The target is the flagellar protein FliT from Desulfovibrionaceae.

Target sequence: MDARRKTLNEVLEMGRRELKHLLAGDVMEAEELARERCDKAQQVLSGLDKESVQALEGELRAFDSLQRDLTAEASLLKDRVRDELTNLRKQSKRLAGYKVGAGFTKSGFNRSRFVSRTG

Starting binder sequence: SEYDEQKAILDELEASDDADDPEVQAEIALLRAYLGILESLRINENEHKRVPLRVFLSPEEVAAVDPDDVTQEDIDAAFAELQ

The predicted pose of the binder on its target:
């Protein structure tokens, strides 16, 4: 019992460190901790009998809450990075089209694409 | 999948003759971050769905469950059983 409680508290601390990394944008560190936390959690939670589950209810509820927090923060970070990626691609596509498809590689910069009507 | 699509783009960019272009490097950096976040999400969601099941199921039964079929109601019901 004490060994399982100790290990479960270590899992919780790993998850809290993971959350700090997500908040700081340390994606690689968060991913590594998520893998290690998952492996350790699987070991400690496998084969718990009912008496042990009842004894660890507080830790198990904290574990569920922490995983919800981790998922929520990672999802927010995902949305922000996806938006940045989308914006970058719009700029690059416009700049690439401006350099290649608008005729500027042949005649230099021109403010109006309609004026430079090359085919 | 989203991961597979973006990973393929990253691999193409890293292998391209234009990989040293600052704009390409910026996309590579964002893609690496994006893919890392997707993997972290996958790990956290799978563990979140599987933890309640491990309390009540054998390892064989847990391995047979598709995490995408587990609902939040299933998870909440499993924790209610601890009460």
């Amino acid at each position: 019992m004490d060994a399982r409680r100790k290990t479960l508290n270590e899992v919780l601390e790993m998850g809290r460190r993971e959350l700090k990394h997500l908040l700081a944008g340390d994606v690689m560190e968060a991913e590594e901790l998520a893998r290690e936390r998952c492996d350790k959690a699987q070991q400690v939670l496998s084969g718990l009998d009912k008496e042990s589950v009842q004894a660890l209810e507080g830790e198990l509820r904290a574990f569920d809450s922490l995983q919800r927090d981790l998922t929520a923060e990672a999802s927010l970070l995902k949305d922000r990075v996806r938006d940045e990626l989308t914006n970058l691609r719009k700029q690059s596509k416009r700049l690439a089209g401006y350099k290649v498809g608008a005729g500027f590689t042949k005649s230099g910069f021109n403010r109006s694409r309609f004026v430079s009507r090359t085919g | 999948s989203e991961y597979d699509e973006q990973k393929a783009i990253l691999d193409e960019l890293e292998a391209s003759d234009d990989a040293d272009d600052p704009e390409v490097q910026a996309e590579i950096a964002l893609l690496r971050a994006y893919l890392g976040i997707l993997e972290s999400l996958r790990i956290n969601e799978n563990e979140h769905k599987r933890v309640p099941l491990r309390v009540f199921l054998s390892p064989e039964e847990v391995a047979a469950v598709d995490p995408d079929d587990v609902t939040q109601e299933d998870i909440d019901a499993a924790f209610a059983e601890l009460q």

All structures and binding effects described here, however plausible, are computed predictions rather than measurements.

## Step 1: Arg54

What does the binder mutation p.Arg54Ala do to the starting design?

Result: Predicted affinity is about the same, so the starting design remains the incumbent, the best design so far. Arg54, in helix 2, rests against target Gln42, whereas alanine meets target Leu48. Trading a long, charged side chain for a small hydrophobic contact appears to be an even exchange.

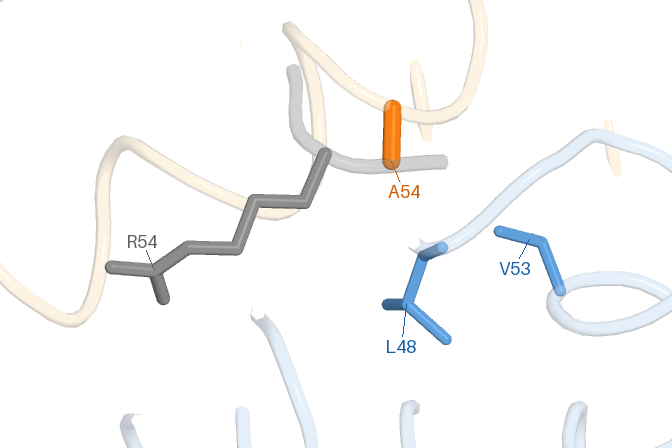
The p.Arg54Ala site, with the old side chain in gray, the new one in orange, and target Leu48 and Val53 in blue. Only one of the repeated predictions is pictured each time, with dashes for its possible hydrogen bonds; a bond that most other predictions lack is treated as absent in the text.

## Step 2: Leu41

How does the binder fare with p.Leu41Lys, in helix 2?

Result: Predicted binding is far weaker, and Leu41 stays. Leucine lies against target Thr71, Ala74, Ser75 and Lys78; lysine keeps only Thr71, and the binder sits differently. A positive charge is probably ill suited to this snug site beside target Lys78.

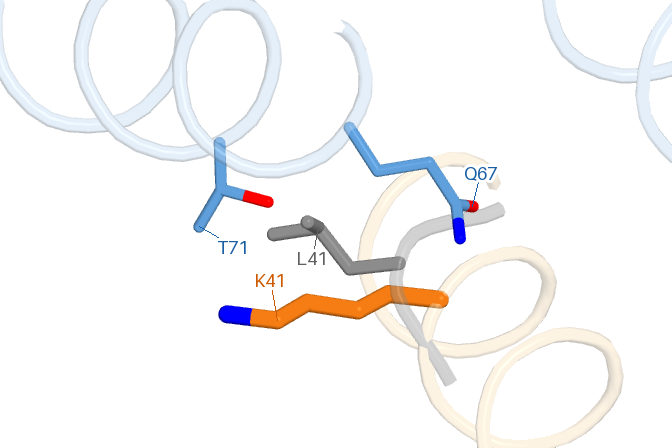
The p.Leu41Lys site with target Gln67 and Thr71, the old binder overlaid on the new pose.

## Step 3: Tyr34

What follows when p.Tyr34Phe removes a hydroxyl from helix 2?

Result: The modelled interaction holds steady, and the incumbent stands. Both rings contact target Lys78, Val81 and Arg82. Phenylalanine also reaches target Leu85, and binder Glu2 gains a salt bridge to target Arg82, without net benefit. The hydroxyl seems dispensable in this pose.

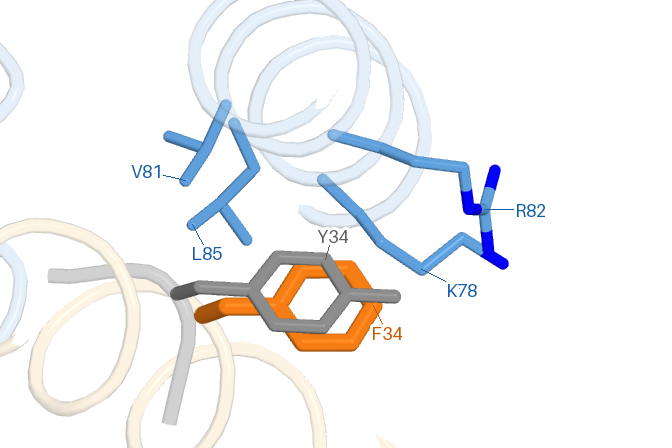
The p.Tyr34Phe site with target Lys78, Val81, Arg82 and Leu85.

## Step 4: Ala8

Does p.Ala8Arg, in helix 1, alter predicted affinity?

Result: It is essentially unchanged, so Ala8 stays. Neither side chain makes lasting contact with the target, which likely explains the indifference.

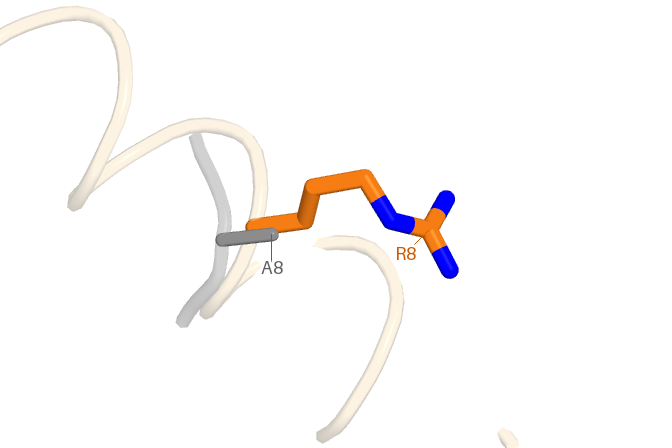
The p.Ala8Arg site, with no target residue near enough to draw.

## Step 5: His48

What is the effect of p.His48Arg, in helix 2?

Result: Predicted binding is comparable, and His48 is retained. Its hydrogen bond to target Asp64 becomes a salt bridge with arginine, while contact with target Gln67 persists. However, the new positive charge lies near target Arg68, and repulsion may cancel any gain.

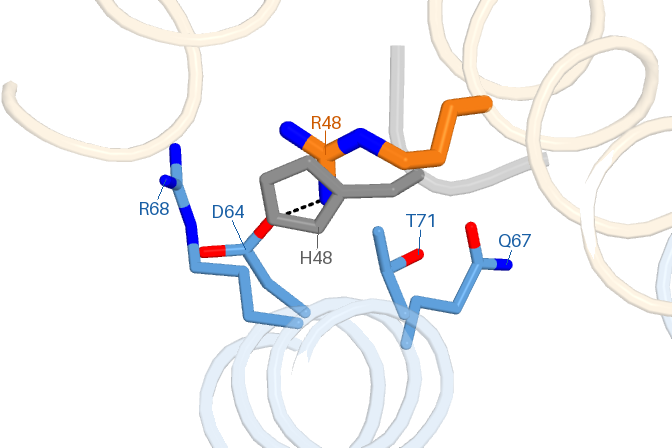
The p.His48Arg site with target Asp64, Gln67, Arg68 and Thr71.

## Step 6: Glu45

What happens when p.Glu45Gln neutralizes a charge in helix 2?

Result: Predicted affinity stays level, and the mutation is not kept. Glutamate only grazes target Thr71 and glutamine has no stable partner, so there seems to be little at stake.

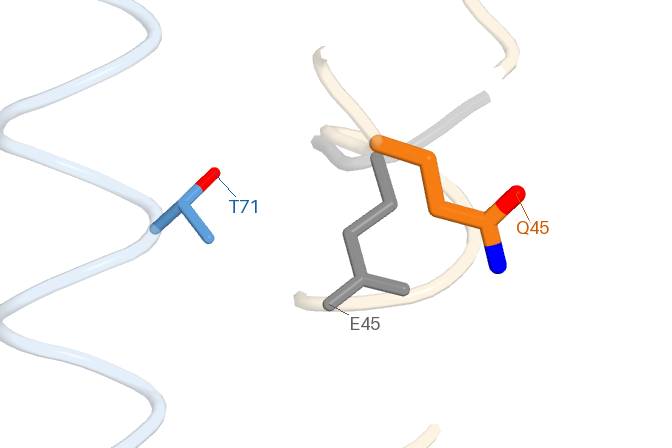
The p.Glu45Gln site with target Thr71.

## Step 7: Ala33

How does lengthening a helix 2 side chain through p.Ala33Gln turn out?

Result: The variant is an equivalent predicted binder, leaving the incumbent in place. Alanine brushes target Val27 and Val81, while glutamine settles against Val27. A polar side chain may gain little from this hydrophobic neighbor.

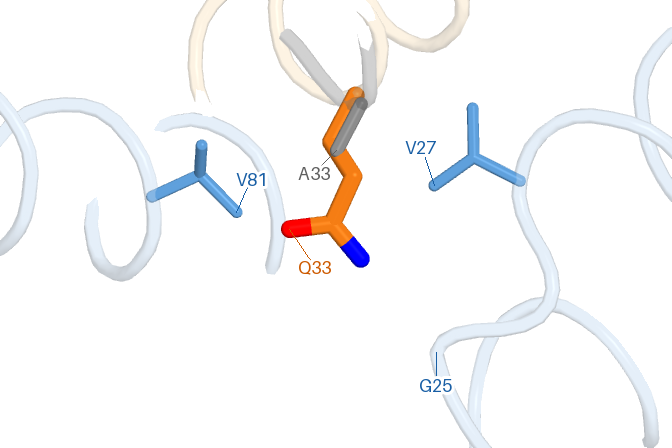
The p.Ala33Gln site with target Gly25, Val27 and Val81.

## Step 8: Ala33 again

What about p.Ala33Arg at the same position?

Result: Again predicted binding hardly moves, and Ala33 stays. In place of alanine's glancing contacts, arginine hydrogen-bonds to the backbone of target Gly25, and binder Gln83 gains a hydrogen bond to target Glu57. Such bonds may do little more than replace those made with water.

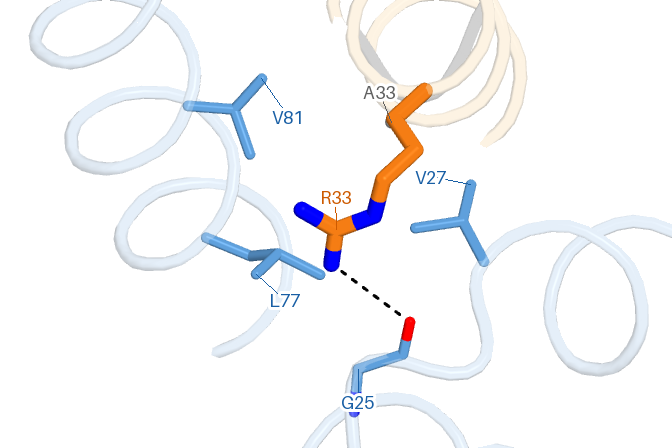
The p.Ala33Arg site with target Gly25, Val27, Leu77 and Val81.

## Step 9: Pro52

What comes of p.Pro52Met, late in helix 2?

Result: Predicted affinity rises, and this design becomes the incumbent. Proline has no consistent target contact, but methionine lies against target Phe63. Elsewhere, binder Asn44 gains hydrogen bonds to target Thr71 and the Gln67 backbone, and binder Arg54 moves from target Gln42 to Leu45. Binder Leu41 loses target Ser75, and binder Asp76 loses its salt bridge to target Arg68. The new hydrophobic contact plausibly helps, as may removing a proline from a helix.

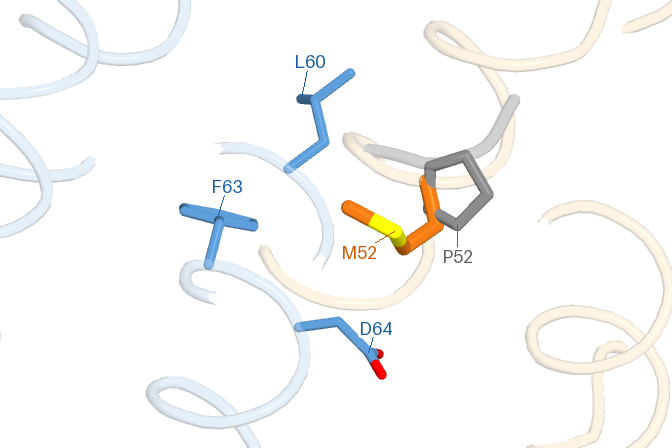
The p.Pro52Met site with target Leu60, Phe63 and Asp64.

## Step 10: Glu23

With Met52 in place, what does p.Glu23His do early in helix 2?

Result: The modelled interaction gets weaker, and the mutation is dropped. Glutamate has no regular partner, whereas histidine reaches target Leu95, and binder His48 adds contacts with target Phe63 and Asp64. Losses elsewhere may outweigh these: binder Tyr34 leaves target Leu85, binder Glu39 loses its salt bridge to target Arg35, and binder Asn44 its hydrogen bond to target Arg37.

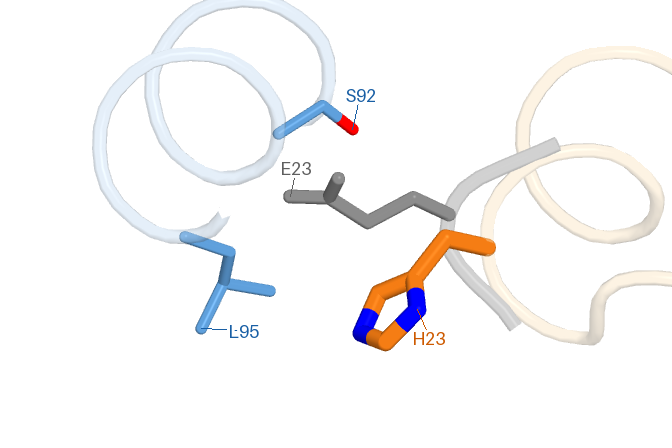
The p.Glu23His site with target Ser92 and Leu95, the old binder overlaid on the new pose.

## Step 11: Arg42

Does p.Arg42Lys, in helix 2, make a difference?

Result: Predicted affinity is much as before, so Arg42 remains. Neither positive side chain engages the target steadily. Binder Leu41 regains target Ser75, while binder Tyr34 and Glu45 lose target Leu85 and Thr71, respectively, with no evident net effect.

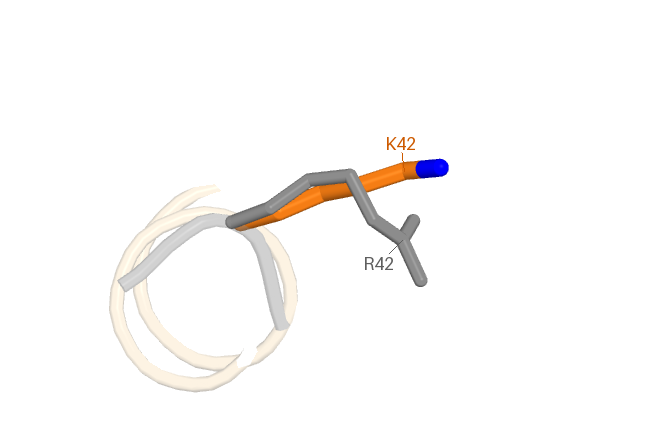
The p.Arg42Lys site, with no target residue near enough to draw.

## Step 12: Leu31

How does the design respond to p.Leu31Tyr, in helix 2?

Result: It is a far poorer predicted binder, and Leu31 stays. Both residues contact target Leu85, and tyrosine adds a hydrogen bond to target Arg89. Yet binder Gln6 loses its own bond to that arginine, binder Asn44 its bond to the target Gln67 backbone, and binder Arg54 its contact with target Leu45. The bulkier ring may disturb the wider fit.

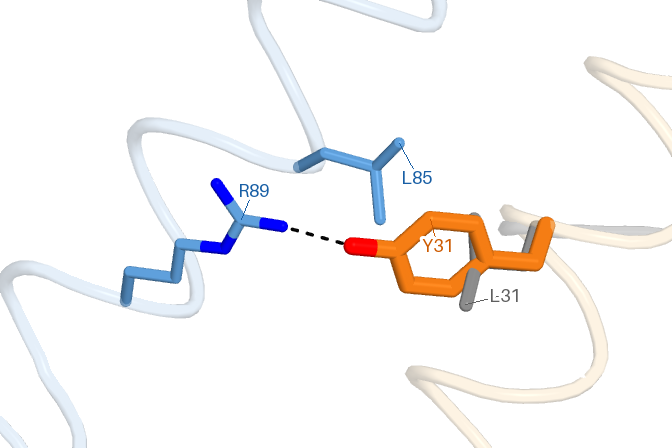
The p.Leu31Tyr site with target Leu85 and Arg89.

## Step 13: Glu23 again

What is the outcome of p.Glu23Phe?

Result: Predicted binding is stronger, and Phe23 joins Met52 in the incumbent. Unlike the unengaged glutamate, phenylalanine rests on target Gln91 and Ser92, and the binder shifts. Binder Glu27 gains target Leu85, and binder Leu30 exchanges target Leu88 for Val27 and Val81. Binder Gln6 and Tyr34 lose target Arg89 and Arg82, respectively. Since histidine also removes the negative charge, the benefit more likely comes from the larger, nonpolar ring and the accompanying repositioning.

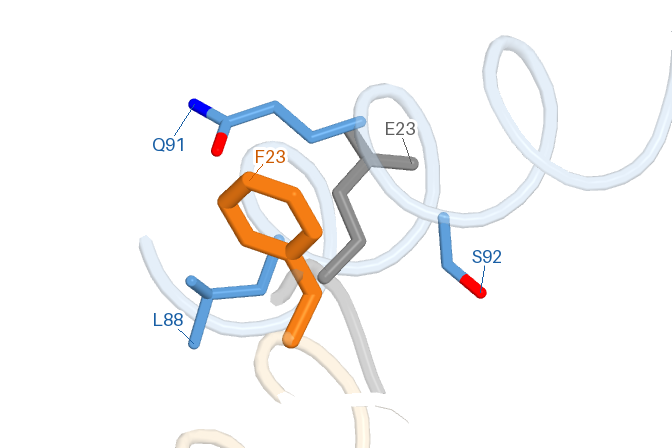
The p.Glu23Phe site with target Leu88, Gln91 and Ser92, the old binder overlaid on the new pose.

## Step 14: Asp21

What does p.Asp21Ser do in a binder loop?

Result: The modelled interaction is similar in strength, and the incumbent holds. Aspartate only skims target Ser92 and Leu95, and serine makes no persistent contact, suggesting a peripheral position.

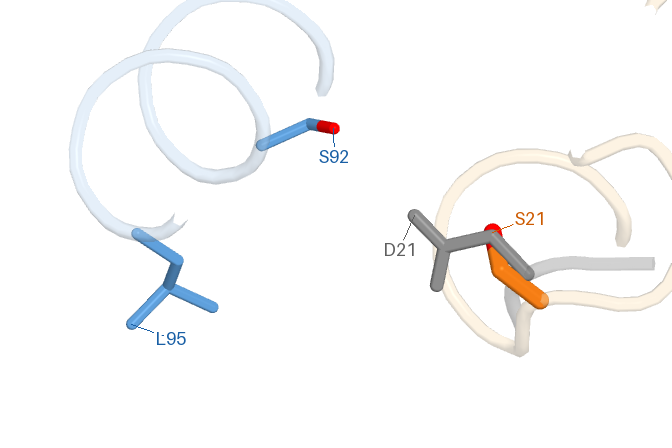
The p.Asp21Ser site with target Ser92 and Leu95.

## Step 15: Ala26

What happens when p.Ala26Gly removes a methyl group from helix 2?

Result: Predicted affinity falls sharply, so Ala26 is kept. Alanine sits against target Leu88, which glycine scarcely reaches. As the pose shifts, binder Leu30 returns from target Val27 and Val81 to Leu88, and binder Ala33 loses target Met28, although binder Gln6 and Tyr34 recover target Arg89 and Arg82. Lost packing and glycine's tendency to destabilize helices could both contribute.

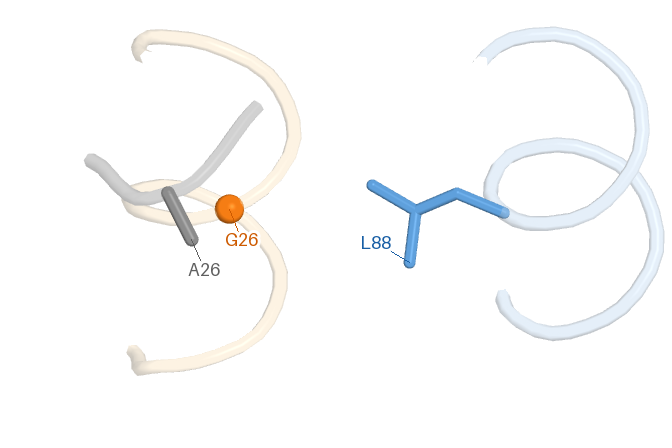
The p.Ala26Gly site with target Leu88, the old binder overlaid on the new pose.

## Step 16: Ala29

How does p.Ala29Lys, in helix 2, compare with the incumbent?

Result: There is no appreciable change in predicted binding, and Ala29 stays. Either residue makes only slight contact with target Met28, so the added length probably extends into solvent.

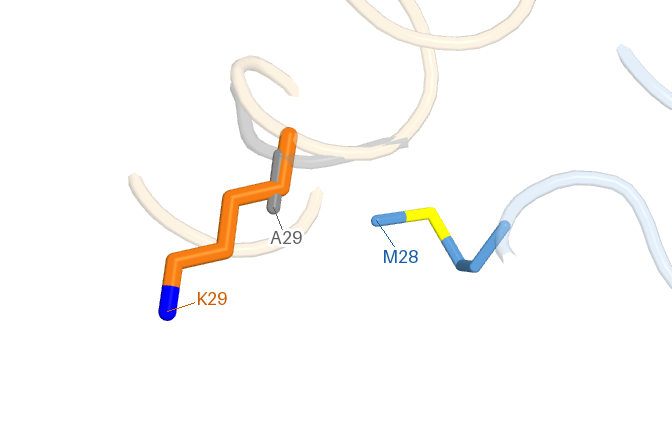
The p.Ala29Lys site with target Met28.

## What the predictions favor

The best design carries p.Pro52Met + p.Glu23Phe. It is a far better predicted binder than the starting design, and its interface is modelled with confidence.

Final binder sequence: SEYDEQKAILDELEASDDADDPFVQAEIALLRAYLGILESLRINENEHKRVMLRVFLSPEEVAAVDPDDVTQEDIDAAFAELQ

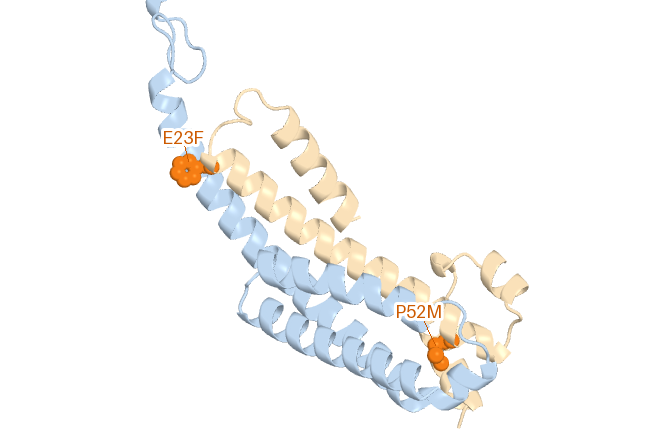
The final complex, with the target in pale blue, the binder in pale orange, and the side chains from p.Pro52Met + p.Glu23Phe as orange spheres.

Against FliT, the predictions favor a long helix 2 with nonpolar contacts toward both ends. At binder position 23, phenylalanine suits target Gln91 and Ser92. At position 52, methionine is preferred to proline and, in the final pose, meets target Val53 and Leu60.

Between them, the models favor binder Ala26 against target Leu88, binder Leu31 against target Leu85, and binder Leu41, which ends up against target Leu70. Binder Tyr34 lies on target Leu77, Lys78 and Val81; phenylalanine serves equally well in the starting pose. Binder Leu30, Ile37, Val51 and Phe79 add packing, and binder Glu27 forms a salt bridge with target Arg89, though no step tests these positions.

Polar substitutions at binder positions 8, 21, 29, 33, 42 and 45 offer no predicted gain, even when they add a hydrogen bond. The predictions argue against histidine at 23 and, most strongly, against glycine at 26, tyrosine at 31 and lysine at 41.